A binder for this site on a CSD domain-containing protein had to cover aromatic rings exposed on a β-sheet while accommodating the charged side chains, many of them basic, that surround them. The starting minibinder, of 94 residues, laid two helices across this surface. Every structure and binding outcome described here came from computation, and none was measured.

Target sequence: MAKVTGTVKWFNSRKGFGFISTDEGSDVFVHYSALSGRDDDYKTLNENDKVEFEIVEGQKGPQASDVVVTEKAPPNPYSRGGNRDFRY

Starting binder: SNEEAKERFEDFLLDFYDNMDKYKEKIKEKGYKKLTITVTVTDKNGTLVETMRIPPSMSNSEIFRKLVRFAVRVSDYFKRAGDFSLEIEKKFEN

Here is the predicted structure of the unmutated complex.
């Protein structure tokens, strides 16, 4: 099964769902139950987290599965995130 | 408030996600041709109008894909808008 990479668009931890934008430019639903158990707090995602996951066919359609945060978003969205890492 | 509007939109998304079959059944049972959902977000600089049309023959998978696109487009506008208002209209059409 192929892994997919993307960036969290938003996630509402109280309602337990959100959306991930894949690096290919499509958008995928994510339910909190799809998150890996790697965090000590209850499972959540933050806007702009980089993630790796699989797309599976859920009961209602495609959604994210086995979601792992590969890079946490900076505390401040103005920290020049993606551009800083690729400056040459 | 913007937070209340966002909450209403998220509640709508979850309700529709949970009840797709109920909405499709209502379309078929009453003899409508489609369900049209219109979301309107208005701020001082303009208005976003997003529309999703759902005939009863549409598969749940296709409806879900449209819902995801709909949700993301509206959410992206929320990020760019100043103080805004939100209207959600569900209309069963003949």
């Amino acid at each position: 099964m192929a892994k997919v990479t993307g960036t969290v668009k938003w996630f509402n931890s109280r309602k337990g769902f959100g959306f991930i934008s894949t690096d290919e430019g499509s958008d995928v639903f994510v339910h909190y139950s799809a998150l890996s158990g790697r965090d000590d707090d209850y499972k959540t995602l933050n806007e702009n987290d980089k993630v790796e996951f699989e797309i599976v066919e859920g009961q209602k359609g495609p959604q994210a599965s086995d979601v792992v945060v590969t890079e946490k978003a900076p505390p401040n969205p103005y920290s020049r995130g993606g551009n800083r890492d690729f400056r040459y | 408030s913007n937070e209340e509007a966002k909450e209403r939109f998220e509640d709508f998304l979850l309700d529709f996600y949970d009840n797709m079959d109920k909405y499709k059944e209502k379309i078929k049972e009453k003899g409508y041709k489609k369900l049209t959902i219109t979301v309107t977000v208005t701020d001082k600089n303009g208005t976003l109008v997003e529309t999703m049309r759902i005939p009863p023959s549409m598969s749940n998978s296709e409806i879900f894909r449209k819902l995801v696109r709909f949700a993301v487009r509206v959410s992206d506008y929320f990020k760019r808008a100043g103080d805004f208002s939100l209207e959600i209209e569900k209309k069963f059409e003949n």

## Trial 1: D11M, R65W, V68Q

D11M, R65W and V68Q made a far poorer predicted binder than the starting design, which remained the baseline. Asp11 and Arg65 had formed salt bridges with the target's Lys15 and Glu57, respectively, and Val68 had rested against its Phe19 and Asp27. The variant could not be placed reliably, perhaps because it gave up charge pairs while bringing an amide to an aromatic ring.

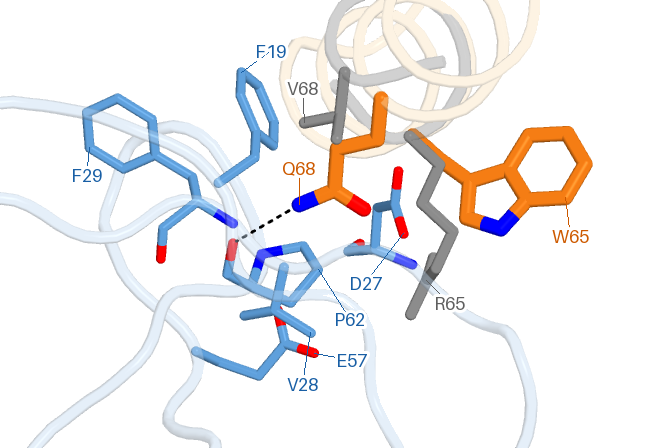
V68Q and R65W are shown with old side chains in gray, new ones in orange, and target residues including Phe19, Asp27, Glu57 and Pro62 in blue. In every panel, a dashed line is a polar contact in that particular model; the discussion ignores those that don't recur across predictions.

## Trial 2: S61N, R65M, V68L

S61N, R65M and V68L, all in helix 2, were predicted to destabilize the complex and were dropped. Asn61 gained a hydrogen bond to the backbone of target Lys60, but Met65 could not pair with target Glu57. Leu68 kept target Phe19 and lost Asp27, while the binder's Val72 came away from target Lys9 and Phe19. The longer leucine may have disturbed the fit of its neighbor.

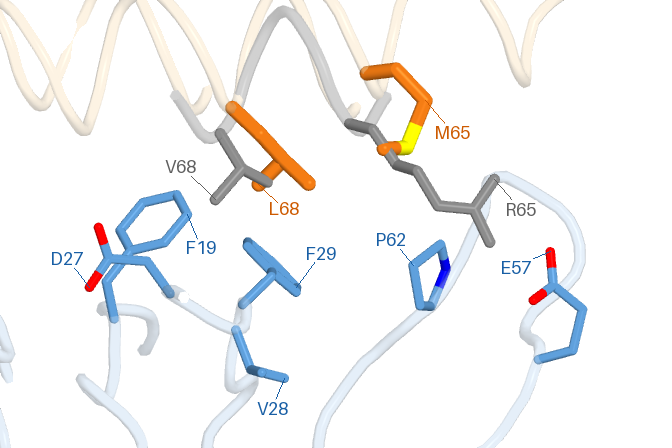
V68L and R65M are shown beside target Phe19, Asp27, Glu57 and Pro62.

## Trial 3: E10K, V72E, D76Y

The combination of E10K, V72E and D76Y was predicted to be strongly deleterious. No dependable complex emerged, so only the old contacts suggest why. Glu10 had paired with target Lys15, and Asp76 with target Lys9. The changes reversed the first charge, removed the second, and put a carboxylate where Val72 had lain against target Phe19 and Asp27.

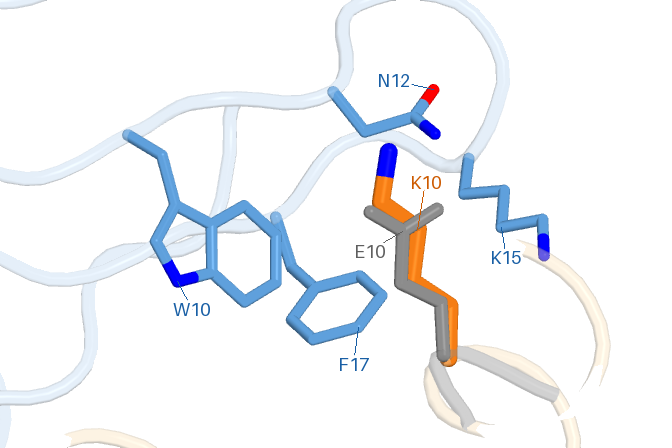
E10K, overlaid on the baseline pose, is shown with target Trp10, Asn12, Lys15 and Phe17.

## Trial 4: E7Y, Y17Q, F64Y

With E7Y, Y17Q and F64Y, the design became a much poorer predicted binder, and its position on the target was uncertain. Glu7 had formed salt bridges with target Arg14 and Lys15, while Tyr17 and Phe64 had both covered target Phe29 and Lys60. Losing an acid and a ring together could have weakened separate parts of the interface.

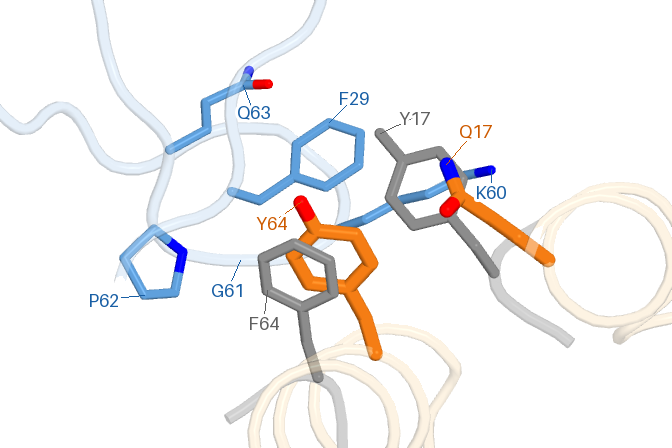
F64Y and Y17Q appear near target Phe29, Lys60, Gly61 and Pro62.

## Trial 5: K6E, E7D, V39A

K6E, E7D and V39A were predicted to stabilize the complex, and all three entered the baseline. Lys6, in helix 1, had made no steady contact, whereas Glu6 formed salt bridges with target Arg80 and Arg84. The shorter Asp7 held target Lys15 but no longer Arg14, and Ala39 lay in a strand away from the interface. Turning an acid toward the arginines was the likeliest source of the gain, although that change was not tested alone.

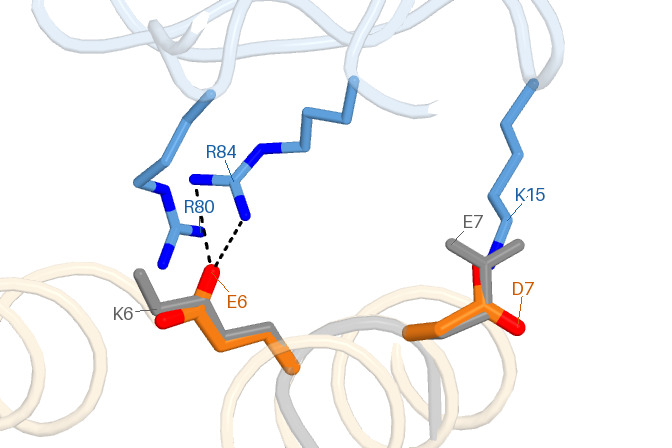
E7D and K6E are shown with target Lys15, Arg80 and Arg84, the old binder overlaid on the new pose.

## Trial 6: E10A, F78M, E87T

E10A, F78M and E87T gave a poorer predicted binder and were not kept. Ala10 still touched target Trp10, Lys15 and Phe17, but a methyl group could not reproduce the hydrogen bond from Glu10 to target Asn12. The binder's Asp7 took up that bond and lost its hold on target Lys15. Met78 and Thr87 had no steady target partners, which pointed to the missing carboxylate.

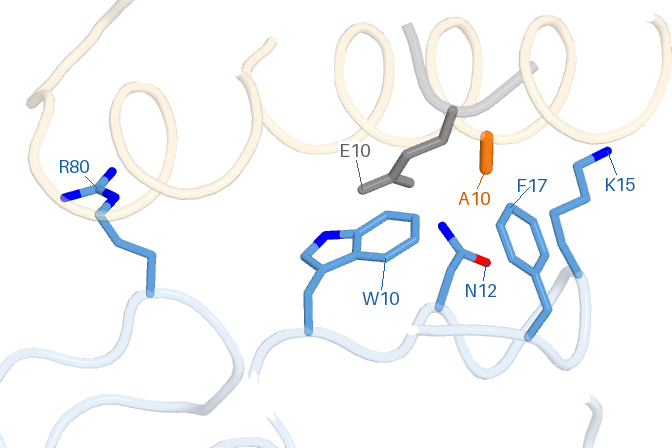
E10A is shown among target Trp10, Asn12, Lys15, Phe17 and Arg80.

## Trial 7: E6D, A71M, V72H

Together, E6D, A71M and V72H were predicted to be deleterious. Asp6 kept the charge of Glu6 but lost its salt bridges to target Arg80 and Arg84, suggesting that reach mattered. Met71 extended to target Trp10, and His72 hydrogen-bonded to target Lys9 and Asp27. However, the binder shifted, perhaps to fit these larger groups: positions 68 and 72 left target Phe19, and Ser75 lost its hydrogen bond to target Trp10.

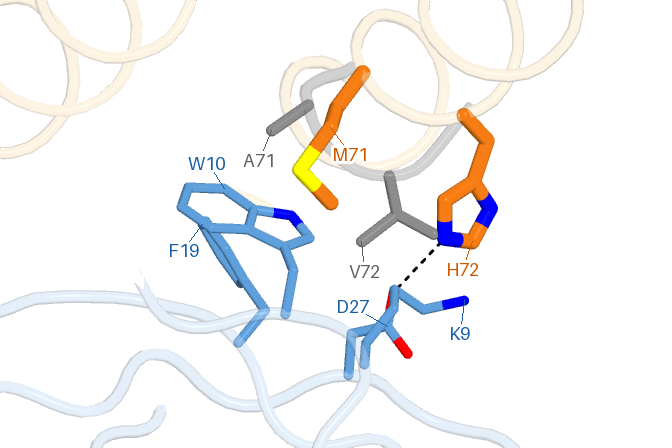
V72H and A71M appear with target Lys9, Trp10, Phe19 and Asp27.

## Trial 8: A5L, F64T, F78M

A5L, F64T and F78M were predicted to be about neutral, and the baseline stood. Phe64 had spread over target Phe29 and the stretch from Lys60 to Pro62. Thr64 instead hydrogen-bonded to the backbone of target Lys60, a residue with which the binder's Tyr17 and Asp18 also gained polar contacts. These may have offset the lost ring. Leu5 and Met78 made no steady contact.

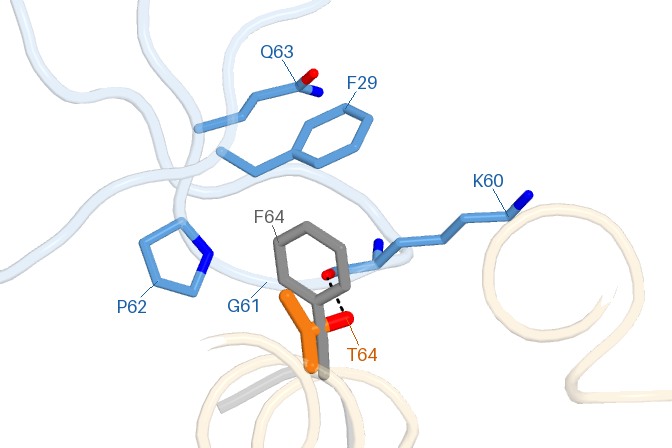
F64T is shown beside target Phe29, Lys60, Gly61 and Pro62.

## Trial 9: F64D, S75W, D76E

In helix 2, F64D, S75W and D76E were predicted to destabilize the complex greatly. Asp64 lost the contacts with target Phe29 and Pro62 and formed no salt bridge in return. Trp75 lay against target Trp10 and Arg80 but lacked the serine's hydrogen bond to that tryptophan. Since Glu76 preserved the pairing with target Lys9, the other two changes were the likelier causes.

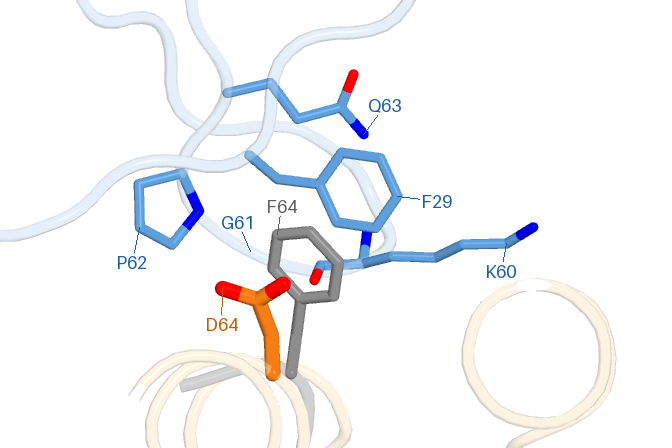
F64D is shown with target Phe29, Lys60, Gly61 and Pro62.

## Trial 10: E10D, D15N, F78M

E10D, D15N and F78M produced a better predicted binder, which became the baseline. Asp10 retained the contacts with target Trp10, Lys15 and Phe17 and the hydrogen bond to Asn12, and added a salt bridge to target Arg80. The binder's Glu6 also settled against that arginine. Asn15 had no steady partner and Met78 only grazed the target, so the fit of the shorter acid was the most plausible explanation.

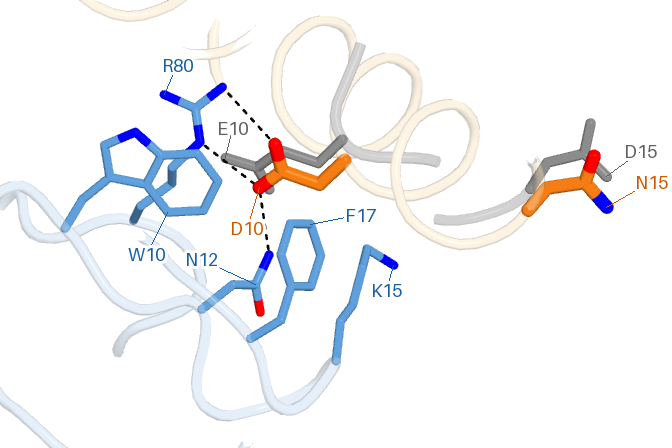
E10D and D15N appear with target Trp10, Asn12, Lys15, Phe17 and Arg80.

## Trial 11: Y17D, M20E, V68K

Introducing Y17D, M20E and V68K was predicted to be highly deleterious, and left no trustworthy model of the complex. Tyr17 had covered target Phe29 and Lys60, Met20 had leaned on the same lysine, and Val68 had met target Phe19 and Asp27. Although each new charge had an opposite one nearby, the cost of stripping water from charged groups may have outweighed any pairing.

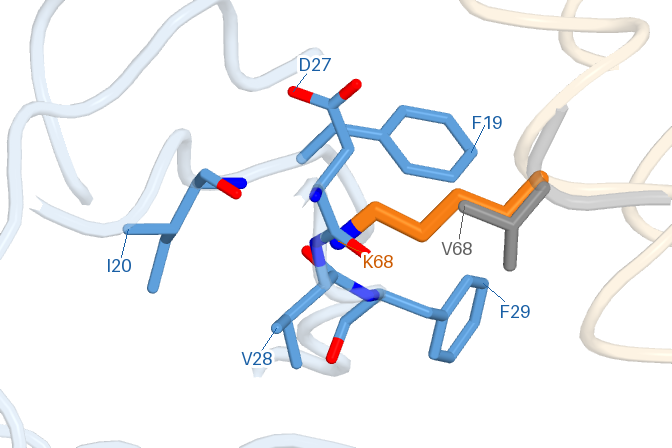
V68K, overlaid on the baseline pose, is shown near target Phe19, Asp27 and Phe29.

## Trial 12: E6L, D10E, Y17V

The variant carrying E6L, D10E and Y17V was a far poorer predicted binder. Leu6 lost touch with target Arg80 and Arg84, and the return to Glu10 removed the salt bridge to target Arg80. Val17 still met target Lys60 but no longer reached Phe29. Helix 1 thus lost both charge pairing and aromatic contact, and either could have contributed.

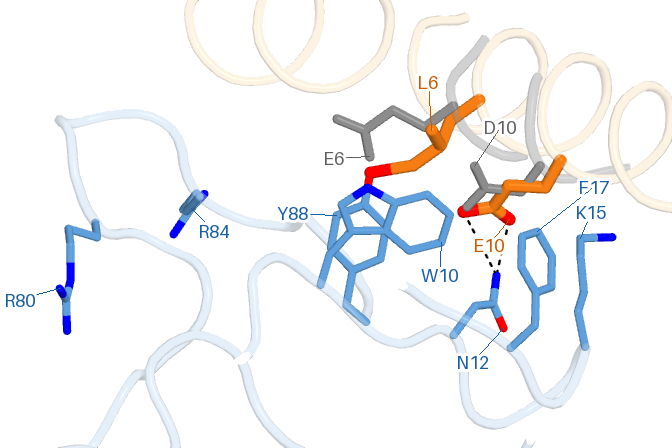
D10E and E6L are shown with target Trp10, Asn12, Lys15, Arg80 and Arg84.

## Trial 13: D7E, V68W, V72R

For D7E, V68W and V72R, the prediction was a large destabilization of the complex. Glu7 made the same salt bridges as Asp7. Trp68 reached target Phe29 as well as Phe19, and Arg72 paired with target Asp27 but left Lys9 and Phe19. Elsewhere, Ser75 lost its hydrogen bond to target Trp10, and Glu6 and Asp10 sat less closely on target Arg80. Bulk in place of the valines may have kept the helices from seating well.

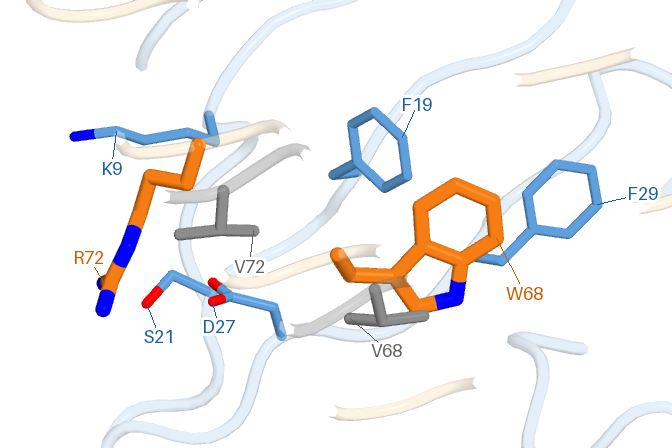
V72R and V68W appear beside target Lys9, Phe19, Asp27 and Phe29.

## Trial 14: I27L, K34Y, F64T

I27L, K34Y and F64T were predicted to be beneficial and were carried into the baseline. Thr64 hydrogen-bonded to the backbone of target Lys60 while staying against Pro62, and the binder's Asn60 gained a hydrogen bond to the backbone of target Gln59. A smaller side chain may have let helix 2 approach this loop. Yet F64T had been part of a neutral set in trial 8, and the contacts did not reveal what Leu27 or Tyr34, both off the interface, added.

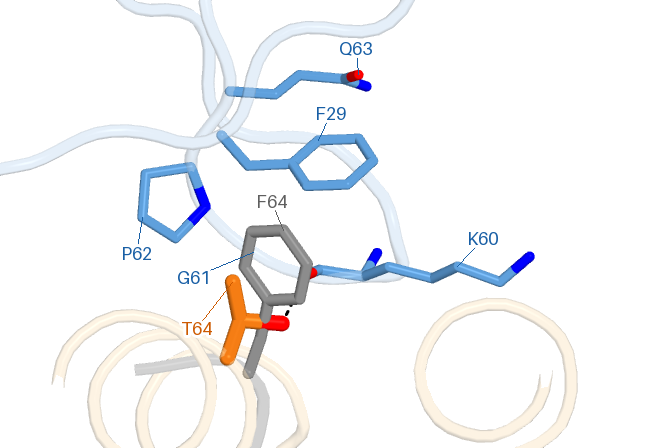
F64T is shown next to target Phe29, Lys60, Pro62 and Gln63.

## Trial 15: E6K, P55S, K90E

E6K, P55S and K90E yielded a much poorer predicted binder. Of the replaced residues, only Glu6 had engaged the target, at Arg80 and Arg84, and Lys6 held neither. The binder also lost Glu3's close fit against target Arg84, Val72's contact with target Phe19 and Ser75's hydrogen bond to target Trp10. Repulsion between lysine and the arginines was a likely cause, consistent with trial 5.

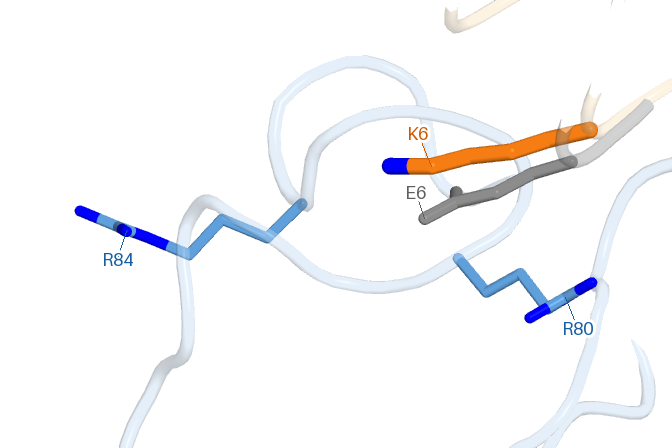
E6K is shown with target Arg80 and Arg84.

## Trial 16: E6L, D11S, S61A

As a set, E6L, D11S and S61A were predicted to destabilize the complex. Leu6 could not pair with target Arg84, and the binder's Glu3 lost its salt bridge there too. Ser11 replaced a salt bridge to target Lys15 with a hydrogen bond, while Ala61 lacked the hydroxyl that had bonded to target Glu57. These polar losses probably added up.

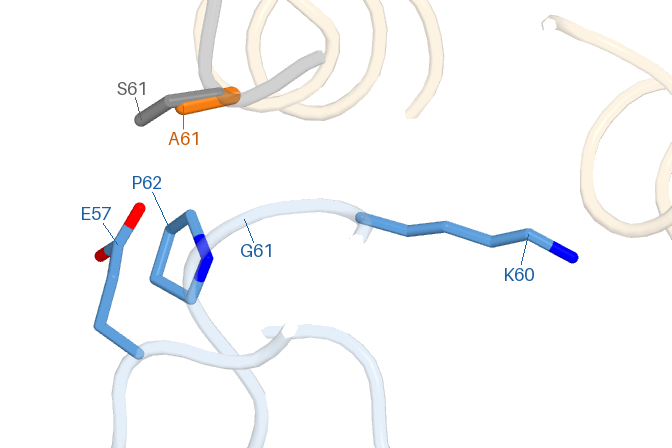
S61A appears beside target Glu57, Lys60, Gly61 and Pro62.

## Trial 17: L13Y, L14I, Y17L

L13Y, L14I and Y17L, on the nonpolar face of helix 1, were predicted to be deleterious. Ile14 and Leu17 kept their predecessors' partners. Tyr13 gained target Phe19 and Phe29 but left Trp10, and the binder's Ser75 switched its hydrogen bond from that tryptophan to target Arg80. Wider contact with the phenylalanines apparently did not make up for a looser hold on target Trp10.

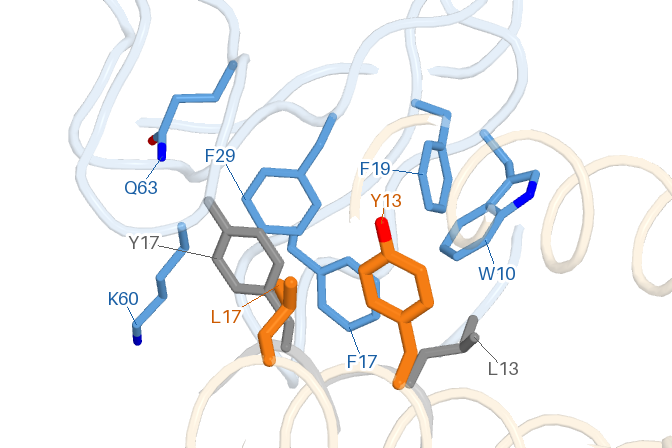
L13Y and Y17L are shown with target Trp10, Phe17, Phe19, Phe29 and Lys60.

## Trial 18: D18L, A39I, V68T

After D18L, A39I and V68T, the design was a poorer predicted binder. Leu18 traded a salt bridge with target Lys60 for a backbone hydrogen bond, and Ile39 stayed off the interface. Thr68 kept valine's contacts but brought a hydroxyl toward target Phe19, which Val72 no longer touched. The binder's Glu6 also lost target Arg80 and Arg84, a possibly costly effect that the local contacts did not explain.

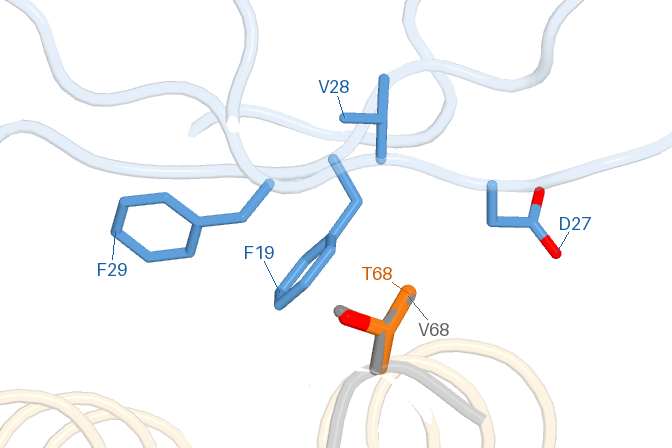
V68T is shown near target Phe19, Asp27, Val28 and Phe29.

## Trial 19: D7P, F9V, Y17E

D7P, F9V and Y17E were predicted to destabilize the complex severely, and no convincing arrangement was found. Asp7 had paired with target Lys15, Phe9 had only brushed target Arg80, and Tyr17 had covered target Phe29 and Lys60. Proline may have distorted helix 1 as well as removing an acid, and glutamate was probably a poor substitute for the tyrosine ring.

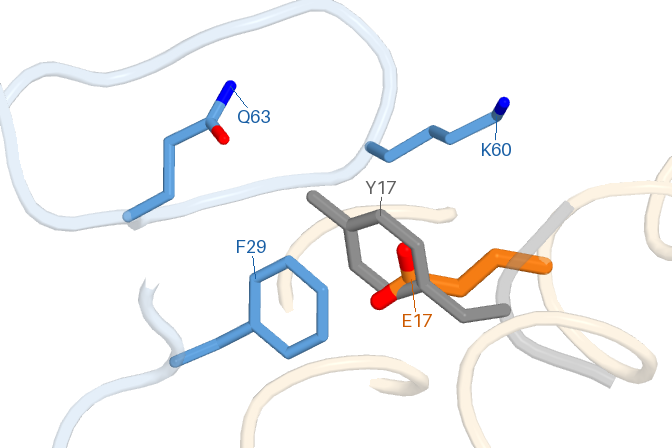
Y17E, overlaid on the baseline pose, is shown with target Phe29, Lys60 and Gln63.

## The final design

The best design came from trial 14 and was a far better predicted binder than the start, with a confidently modelled interface. It carried K6E, E7D and V39A from trial 5, E10D, D15N and F78M from trial 10, and I27L, K34Y and F64T from trial 14.

Final binder: SNEEAEDRFDDFLLNFYDNMDKYKEKLKEKGYKYLTITATVTDKNGTLVETMRIPPSMSNSEITRKLVRFAVRVSDYMKRAGDFSLEIEKKFEN

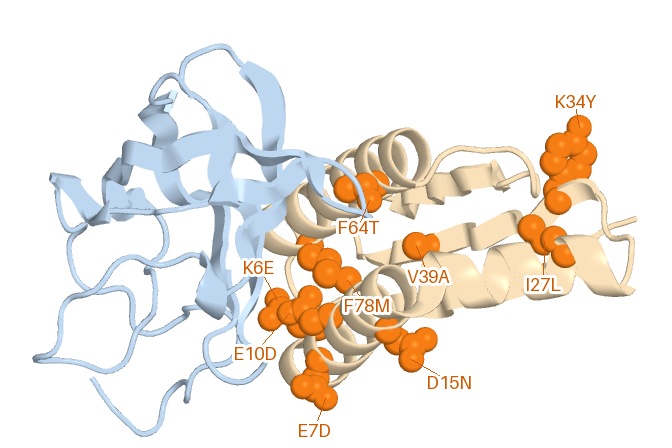
The whole final complex is shown with the target in pale blue, the binder in pale orange, and side chains that differ from the start as orange spheres.

## What the target wants

Because changes always came in groups, preferences at single positions are inferences. The predictions favored a nonpolar center edged with acids. On helix 1, Glu3 and Glu6 paired with target Arg84, Asp7 and Asp11 with target Lys15, Asp10 with target Arg80, and Asp18 with target Lys60. Length seemed to matter as well as charge, with glutamate preferred at position 6 and aspartate at 10.

The binder's Leu13, Leu14 and Tyr17 covered target Trp10, Phe17 and Phe29, while the compact Val68, Ala71 and Val72 covered target Phe19. Small hydroxyl groups suited the flanks, where Thr64 bonded to the backbone of target Lys60 and Ser75 to target Trp10.

The predictions argued against removing or reversing the acids at binder positions 6 and 10, replacing Tyr17 with a smaller or charged residue, and putting larger, polar or charged side chains at 68 and 72.